Client: The target is a MerR family transcriptional regulator from Tautonia: MNPNLLPRDLVARQLAVSSRILTSYERRGLIRAVRDGDEEGYPPAEVRRLWTVVSLHRDAGVNLAGIEAILQLQAQMDALCRRLRDLARELDEAIPGAAAAPPED

The starting nanobody, numbered sequentially along its chain, is: QVQLVESGGGLVQAGGSLRLSCAASGNIGDLSIMGWYRQTPGSQRELVATILSFDGRFAGNTNYVDSVKGRFTISGDNAKNTVYLQMSSLKPEDTAVYYCNLLLVDEEENRFYDYWGQGTQVTVSS

Co-folded model of the target and the binder:
Amino acid sequence: MNPNLLPRDLVARQLAVSSRILTSYERRGLIRAVRDGDEEGYPPAEVRRLWTVVSLHRDAGVNLAGIEAILQLQAQMDALCRRLRDLARELDEAIPGAAAAPPED
Amino acid sequence: QVQLVESGGGLVQAGGSLRLSCAASGNIGDLSIMGWYRQTPGSQRELVATILSFDGRFAGNTNYVDSVKGRFTISGDNAKNTVYLQMSSLKPEDTAVYYCNLLLVDEEENRFYDYWGQGTQVTVSS
Repeated sequence: MNPNLLPRDLVARQLAVSSRILTSYERRGLIRAVRDGDEEGYPPAEVRRLWTVVSLHRDAGVNLAGIEAILQLQAQMDALCRRLRDLARELDEAIPGAAAAPPED
Repeated sequence: QVQLVESGGGLVQAGGSLRLSCAASGNIGDLSIMGWYRQTPGSQRELVATILSFDGRFAGNTNYVDSVKGRFTISGDNAKNTVYLQMSSLKPEDTAVYYCNLLLVDEEENRFYDYWGQGTQVTVSS
């Protein structure tokens, strides 16, 4: 088993999603299988995304267009959070003052 | 690193019940899938039931193979980091070694970690 990819049939079984529905998600670009040599499957980030898609679609009743918008907002929020963490580190380095310390250990 | 410890197997008569337990030690991450597989000699391991763990809590998203639906129930205990398989209306066909499995989804390392228990024998006599 490829440690970086989870096979499509296993993903479908574990999340209780039919192959047909999984195909519709793929066609809409909500998730993307990755091919590595002769193996095809989902990397960890796509499995997390698929969980989000299934939860919104099946459990919350959100249509596919709404799911796409939600995923885009999540990506924007993640990028913003990364920028804020980077900025905080830059400020600590630029203004080390009383808060700065030698590298621990 | 996660270790899985199974318990609860044994011998039971047809129509009886057993409850399997699988305690996970260590960090099961933000997203993982725990479950039970079973295997008879000469066959591949068969998925029996799964339950999803999200943000350190069992989310109640469960899945079962058709042959056990309505008879088996998988559940989790967040405080003990333990999943249970309640098996009822047991049939001789359910006789197998039952394995606990945890698939840890690690986005930061971009990989899956696949953990298995040692297996516990369930024998259903007619």

Consultant: All structures and effects on binding here are computed rather than measured, so treat them as plausible guesses.

Client: What do Leu31Ile in CDR1 and Asp106Gly in CDR3 do?

Consultant: This variant ranks worse than the start. Ile31 lies against the target's Arg48 as leucine does, and Arg48 gains a hydrogen bond to the Gly106 backbone and a salt bridge to binder Asp30. However, binder Glu107 leaves target Pro44 and Ala45, and binder Asn63 leaves target Ala16. Glycine may loosen the loop, though either swap could be responsible.

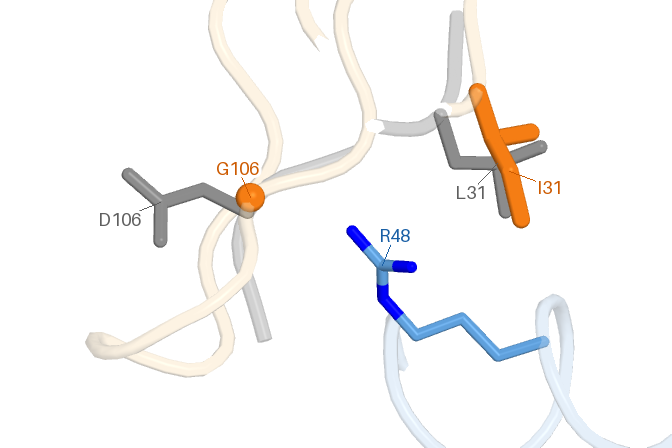
Leu31Ile and Asp106Gly with target Arg48, showing old side chains in gray, new ones in orange and target residues in blue. These views use one predicted model apiece and draw its polar contacts as dashes; the text follows the consensus of the predictions, so the two can differ.

Client: What about Ser32Asn with Met34Ile, both in CDR1?

Consultant: The pair is predicted to be neutral. Neither position holds a lasting contact with the target before or after, so the starting design stays.

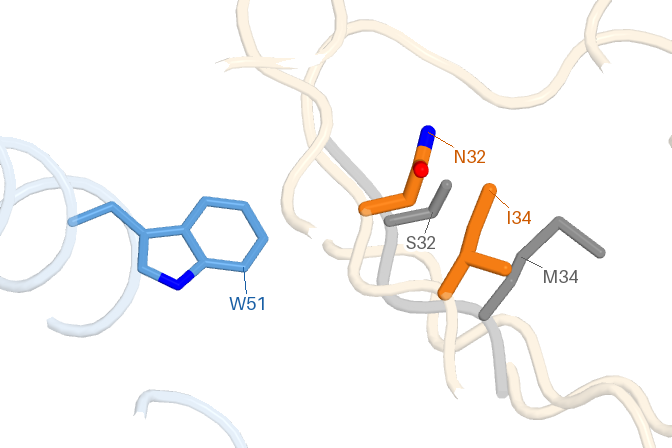
Ser32Asn and Met34Ile, shown with target Trp51.

Client: And Asp106Pro with Glu107Asp in CDR3?

Consultant: That is computed to be favorable. Pro106 rests against target Pro44, which the aspartate only grazes. The shorter Asp107 gives up target Pro44 and Ala45 but forms a salt bridge with Arg48. That arginine also gains a salt bridge to binder Asp30 and a hydrogen bond to the backbone of binder Val105. Proline may steady the loop, although the swaps aren't tested separately. Both carry forward into the best design so far.

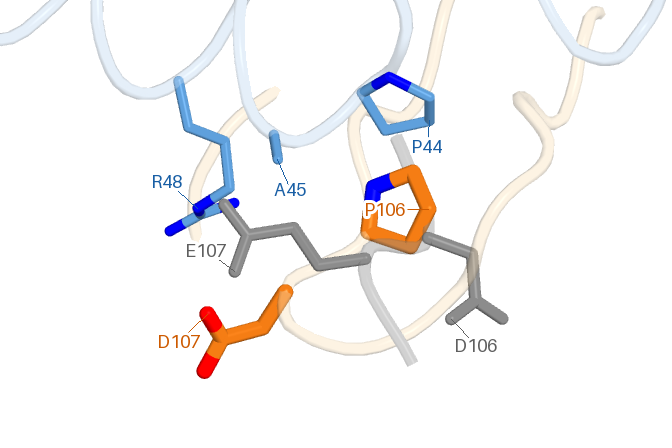
Asp106Pro and Glu107Asp with target Pro44, Ala45 and Arg48.

Client: How does Leu103Phe with Glu109Tyr fare, in the same loop?

Consultant: It ranks far worse than the best design so far. Binder Leu103 sits against target Leu6, while Glu109 only brushes target Pro44. With both aromatic replacements, the nanobody can't be placed reliably. Crowding at 103 is possible, but there are no trustworthy new contacts to confirm it.

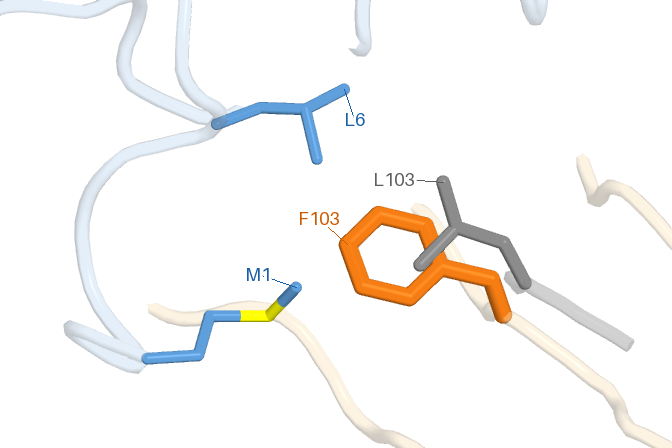
Leu103Phe with target Met1 and Leu6.

Client: What happens with Phe54Asp in CDR2 and Asp114Val in CDR3?

Consultant: The variant is predicted to be deleterious. Phe54 packs against target Trp51, whereas Asp54 hydrogen-bonds to it, probably a poor exchange on a large, mostly nonpolar ring. Val114 loses a marginal touch on target Met1. Binder Asp30 and Val105 also lose their polar links to target Arg48, and Pro106 comes off target Pro44.

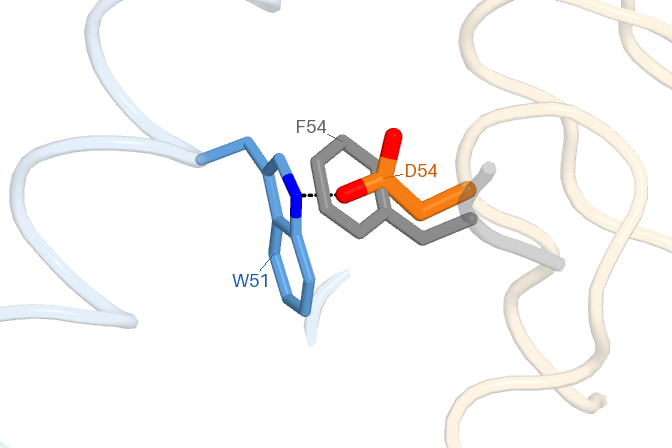
Phe54Asp beside target Trp51.

Client: And Leu31Ser in CDR1 with Thr50Ile in CDR2?

Consultant: This is computed to be strongly unfavorable. Leu31 spans target Arg48 and Trp51 in the best design so far, but the small serine reaches only Trp51, and the neighboring Asp30 loses its salt bridge. Position 50 hardly meets the target with either side chain. Binder Ile33 and Val105 pick up Trp51 as Asn61 leaves it, which apparently doesn't compensate.

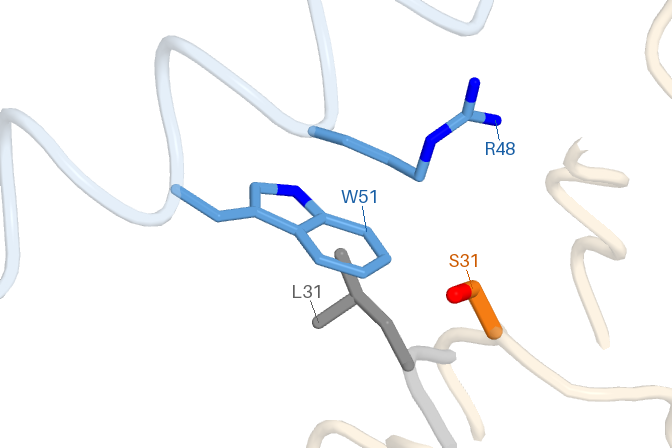
Leu31Ser with target Arg48 and Trp51.

Client: What do Leu103Val and Val105Tyr do in CDR3?

Consultant: Together they rank far worse. Val105 nestles among target Pro44, Val47 and Arg48. Tyr105 hydrogen-bonds to the backbone of target Leu6 and Tyr42, but the binder shifts, and its residues 30, 105 and 107 lose contacts with Arg48. Val103 keeps target Leu6 and adds Leu10. The tyrosine may be too bulky here, making new bonds at the expense of existing ones.

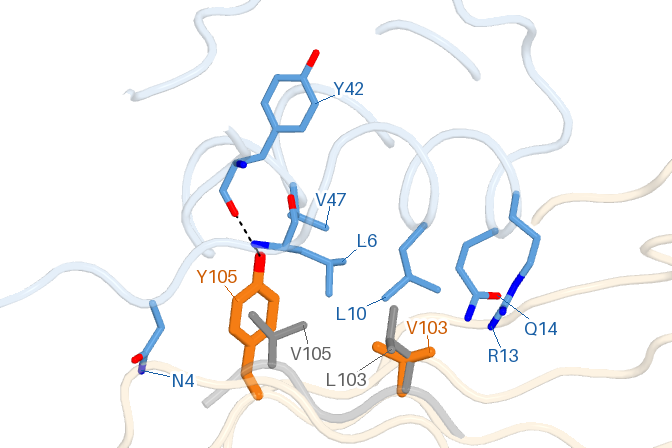
Val105Tyr and Leu103Val, with the old binder laid onto the new pose and target Leu6, Leu10, Tyr42 and Val47 among the residues drawn.

Client: How about Asn110Leu with Phe112Met, further along CDR3?

Consultant: They are predicted to be highly deleterious. Phe112 lies against target Asn4, Leu5, Leu6, Pro43, Pro44 and Val47, and its backbone hydrogen-bonds to that of Pro3. Binder Asn110 is peripheral. The variant has no dependable placement, so I can only infer that flexible methionine replaces the broad, flat ring poorly.

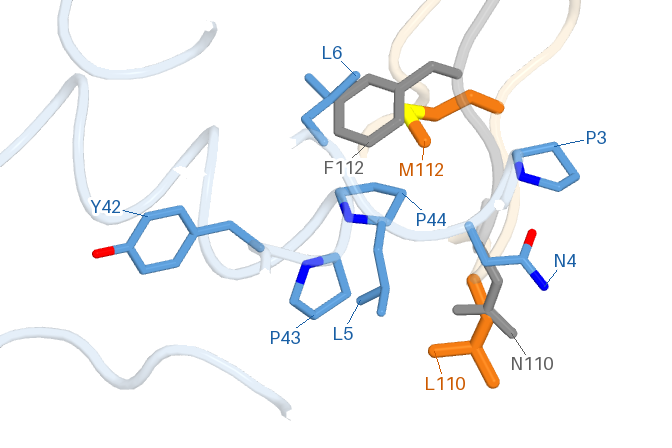
Phe112Met and Asn110Leu with target Pro3 through Leu6 and Tyr42 through Pro44.

Client: What of Leu31Asp with Arg111Leu?

Consultant: That combination ranks worse. Asp31 forms a salt bridge with target Arg48 but leaves Trp51, and binder Asp30 loses its own bridge, so the adjacent acids may be competing. In CDR3, Leu111 touches target Asn2 and Asn4 instead of Pro3, and Pro106 slips off target Pro44.

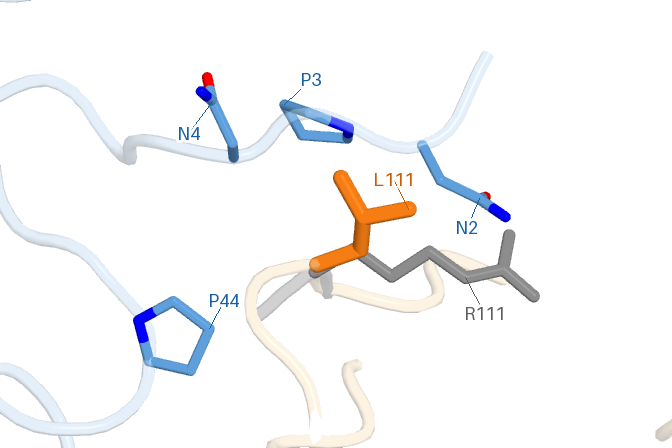
Arg111Leu with target Asn2, Pro3, Asn4 and Pro44.

Client: And Leu31Asp paired with Ile33Val, both in CDR1?

Consultant: It is computed to be unfavorable. Here Asp31 touches target Arg48 and Trp51 without forming a salt bridge, and Asp30's bridge disappears again. Position 33 moves from target Gln14 to Trp51, while binder Val105 loses target Val47. Leucine probably suits the tryptophan ring and the arginine's hydrocarbon stem better than a charged group does.

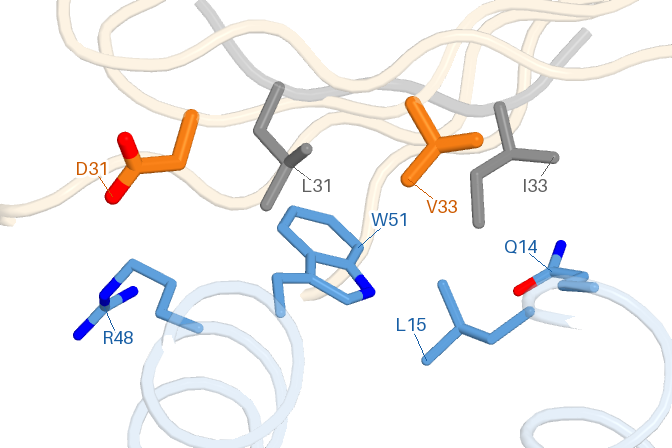
Leu31Asp and Ile33Val with target Gln14, Leu15, Arg48 and Trp51.

Client: What if Ile33Val comes with Phe112Ser?

Consultant: The result is predicted to be neutral, so neither swap is kept. Ser112 holds none of the phenylalanine's contacts, and the nanobody sits differently, with Val33 against target Gln14 and Trp51. The contacts don't explain why so large a loss is tolerated, and a different pose says little about serine in the original one.

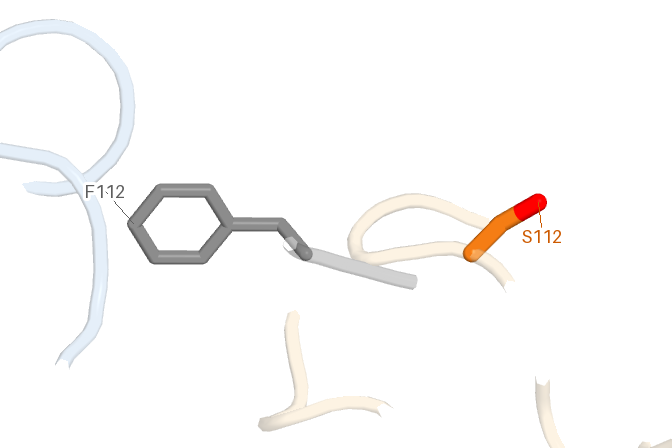
Phe112Ser, with the old binder laid onto the new pose and no target residue near enough to draw.

Client: How do Leu103Glu and Phe112Leu fare?

Consultant: They rank far worse. Both original side chains touch target Leu6, and no reliable arrangement emerges without them. Placing a charge beside that nonpolar residue while shrinking its aromatic partner plausibly undermines the patch.

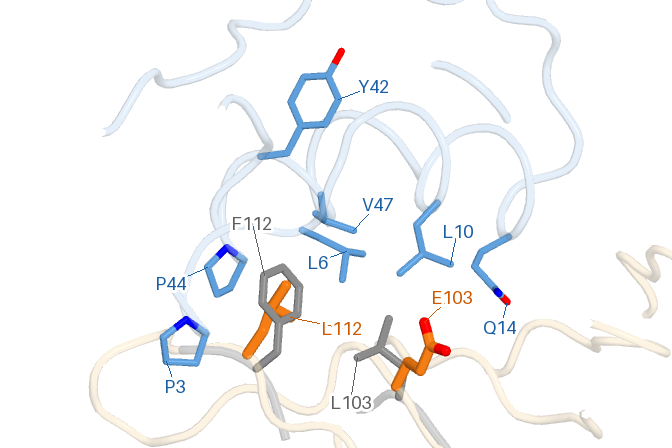
Phe112Leu and Leu103Glu with target residues including Pro3, Leu6, Pro44 and Val47.

Client: And Leu31Asp with Leu103Asp?

Consultant: This variant is computed to be very unfavorable. Acids replace the leucine on target Arg48 and Trp51 and the leucine on target Leu6, and the binder's position becomes uncertain. The cost of stripping water from carboxylates at these sites is a possible reason.

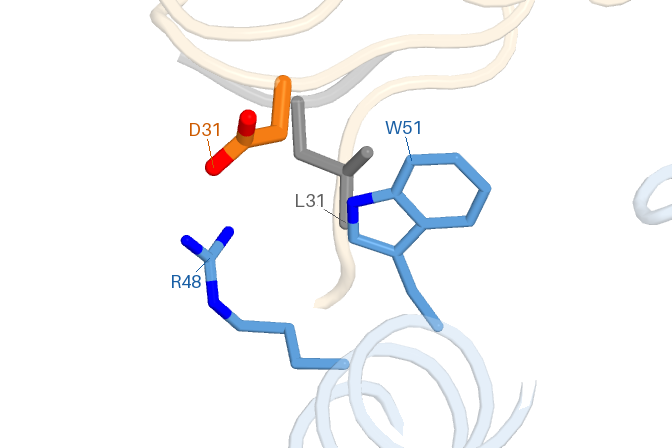
Leu31Asp with target Arg48 and Trp51, the variant laid onto the earlier design's pose.

Client: What about Asn110Arg with Phe112Ile?

Consultant: That pair is predicted to be strongly deleterious. No convincing pose remains to inspect. Isoleucine is hydrophobic, but its branched shape may not cover the surface between target Leu6 and Pro44 as phenylalanine does. Arg110 could also contribute, since it adds bulk and charge at the rim.

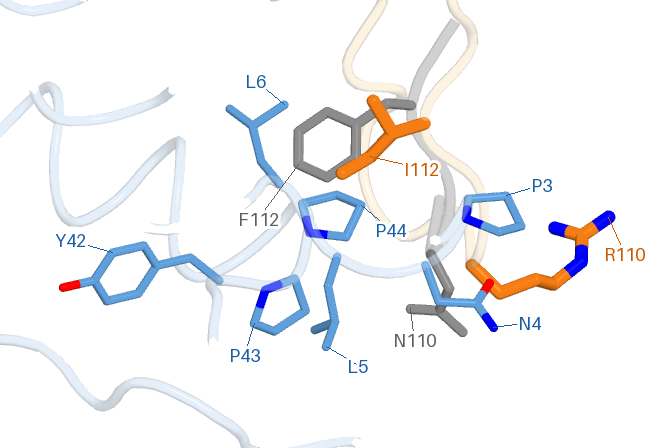
Phe112Ile and Asn110Arg with target Pro3 through Leu6 and Tyr42 through Pro44.

Client: And Ile33Phe with Phe112Arg?

Consultant: It ranks worse. The nanobody adopts another pose, where Phe33 reaches target Leu15, Val47 and Trp51 as well as Gln14, while Arg112 finds no stable partner. The wider CDR1 contact seemingly fails to repay what CDR3 loses.

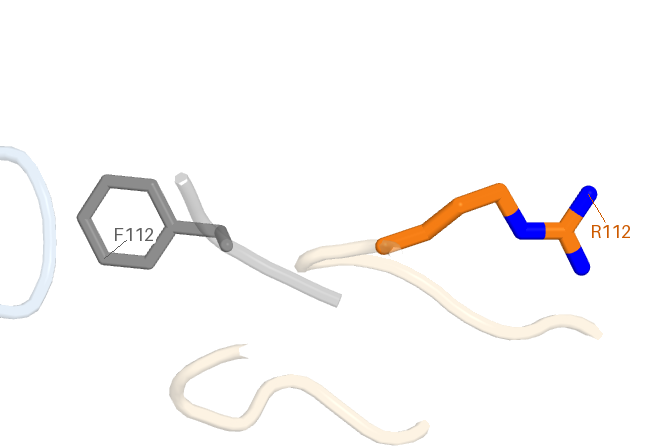
Phe112Arg, with the old binder laid onto the new pose and no target residue within drawing range.

Client: What do Leu52Val in CDR2 and Asp107Glu in CDR3 do?

Consultant: They are predicted to be beneficial, and both enter the best design so far. Val52 keeps target Trp51 and adds Leu15, so the compact side chain may fit that nonpolar surface more snugly. Position 107 returns to glutamate, which still lies against target Arg48 but makes no salt bridge. That bridge therefore seems dispensable, though neither swap can take sole credit.

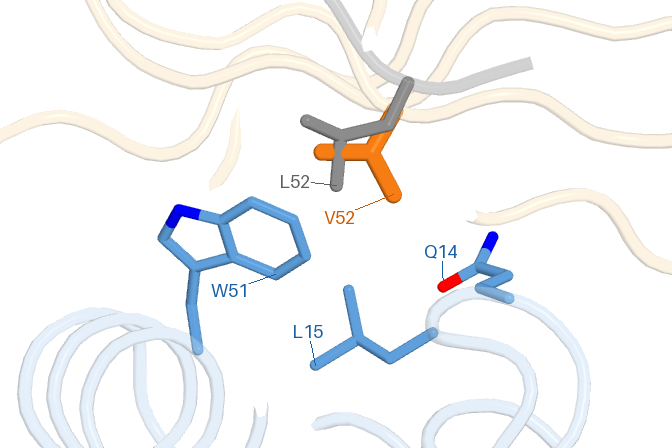
Leu52Val with target Gln14, Leu15 and Trp51.

Client: How about Pro106Asp with Asp114Asn in CDR3?

Consultant: The variant is computed to be unfavorable. Asp106 only skims target Pro44, and Asn114 loses the backbone hydrogen bond that Asp114 now makes to target Asn2. Binder Asp30 and Val105 lose their polar links to target Arg48, although framework Tyr37 and Asn61 gain hydrogen bonds to target Gln14 and Asp59. Those Arg48 links arrive with proline and leave with it here, suggesting that it organizes the loop.

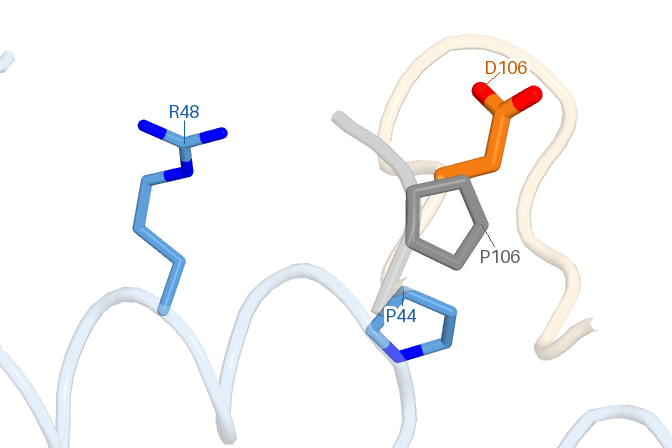
Pro106Asp with target Pro44 and Arg48.

Client: Which design comes out best overall?

Consultant: The one carrying Leu52Val and Asp106Pro, with Glu107 restored. It ranks far better than the start, and its interface is predicted with confidence. Its sequence is: QVQLVESGGGLVQAGGSLRLSCAASGNIGDLSIMGWYRQTPGSQRELVATIVSFDGRFAGNTNYVDSVKGRFTISGDNAKNTVYLQMSSLKPEDTAVYYCNLLLVPEEENRFYDYWGQGTQVTVSS

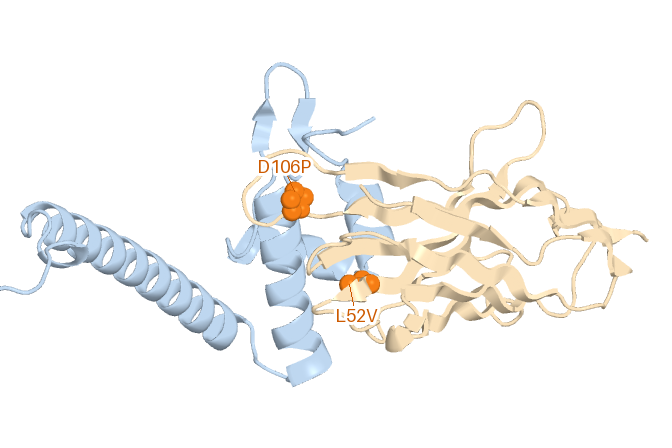
The whole final complex, with the target pale blue, the binder pale orange and side chains that differ from the start as orange spheres.

Client: So what does this target want from a binder?

Consultant: The predictions favor nonpolar cover for target Trp51 and Leu15, supplied by binder Leu31, Ile33, Val52 and Phe54, with framework Asn61 on Trp51 and Asn63 bonding to the backbone of target Arg13. Around target Pro44 and Arg48, they favor a compact valine at 105, proline at 106 and acids at 30 and 107, with Asp30 making the salt bridge. In this pose they prefer phenylalanine at 112, between the target's N-terminal loop and Pro44. Leu103 also looks worth keeping: it isn't a steady contact in the final complex, yet every variant replacing it ranks far worse.

They disfavor acids at 31, 54 and 103, a bulky ring at 105, and aliphatic substitutes at 112, though each inference rests on paired swaps. An added hydrogen bond or salt bridge is not expected to help when it displaces the packing already there.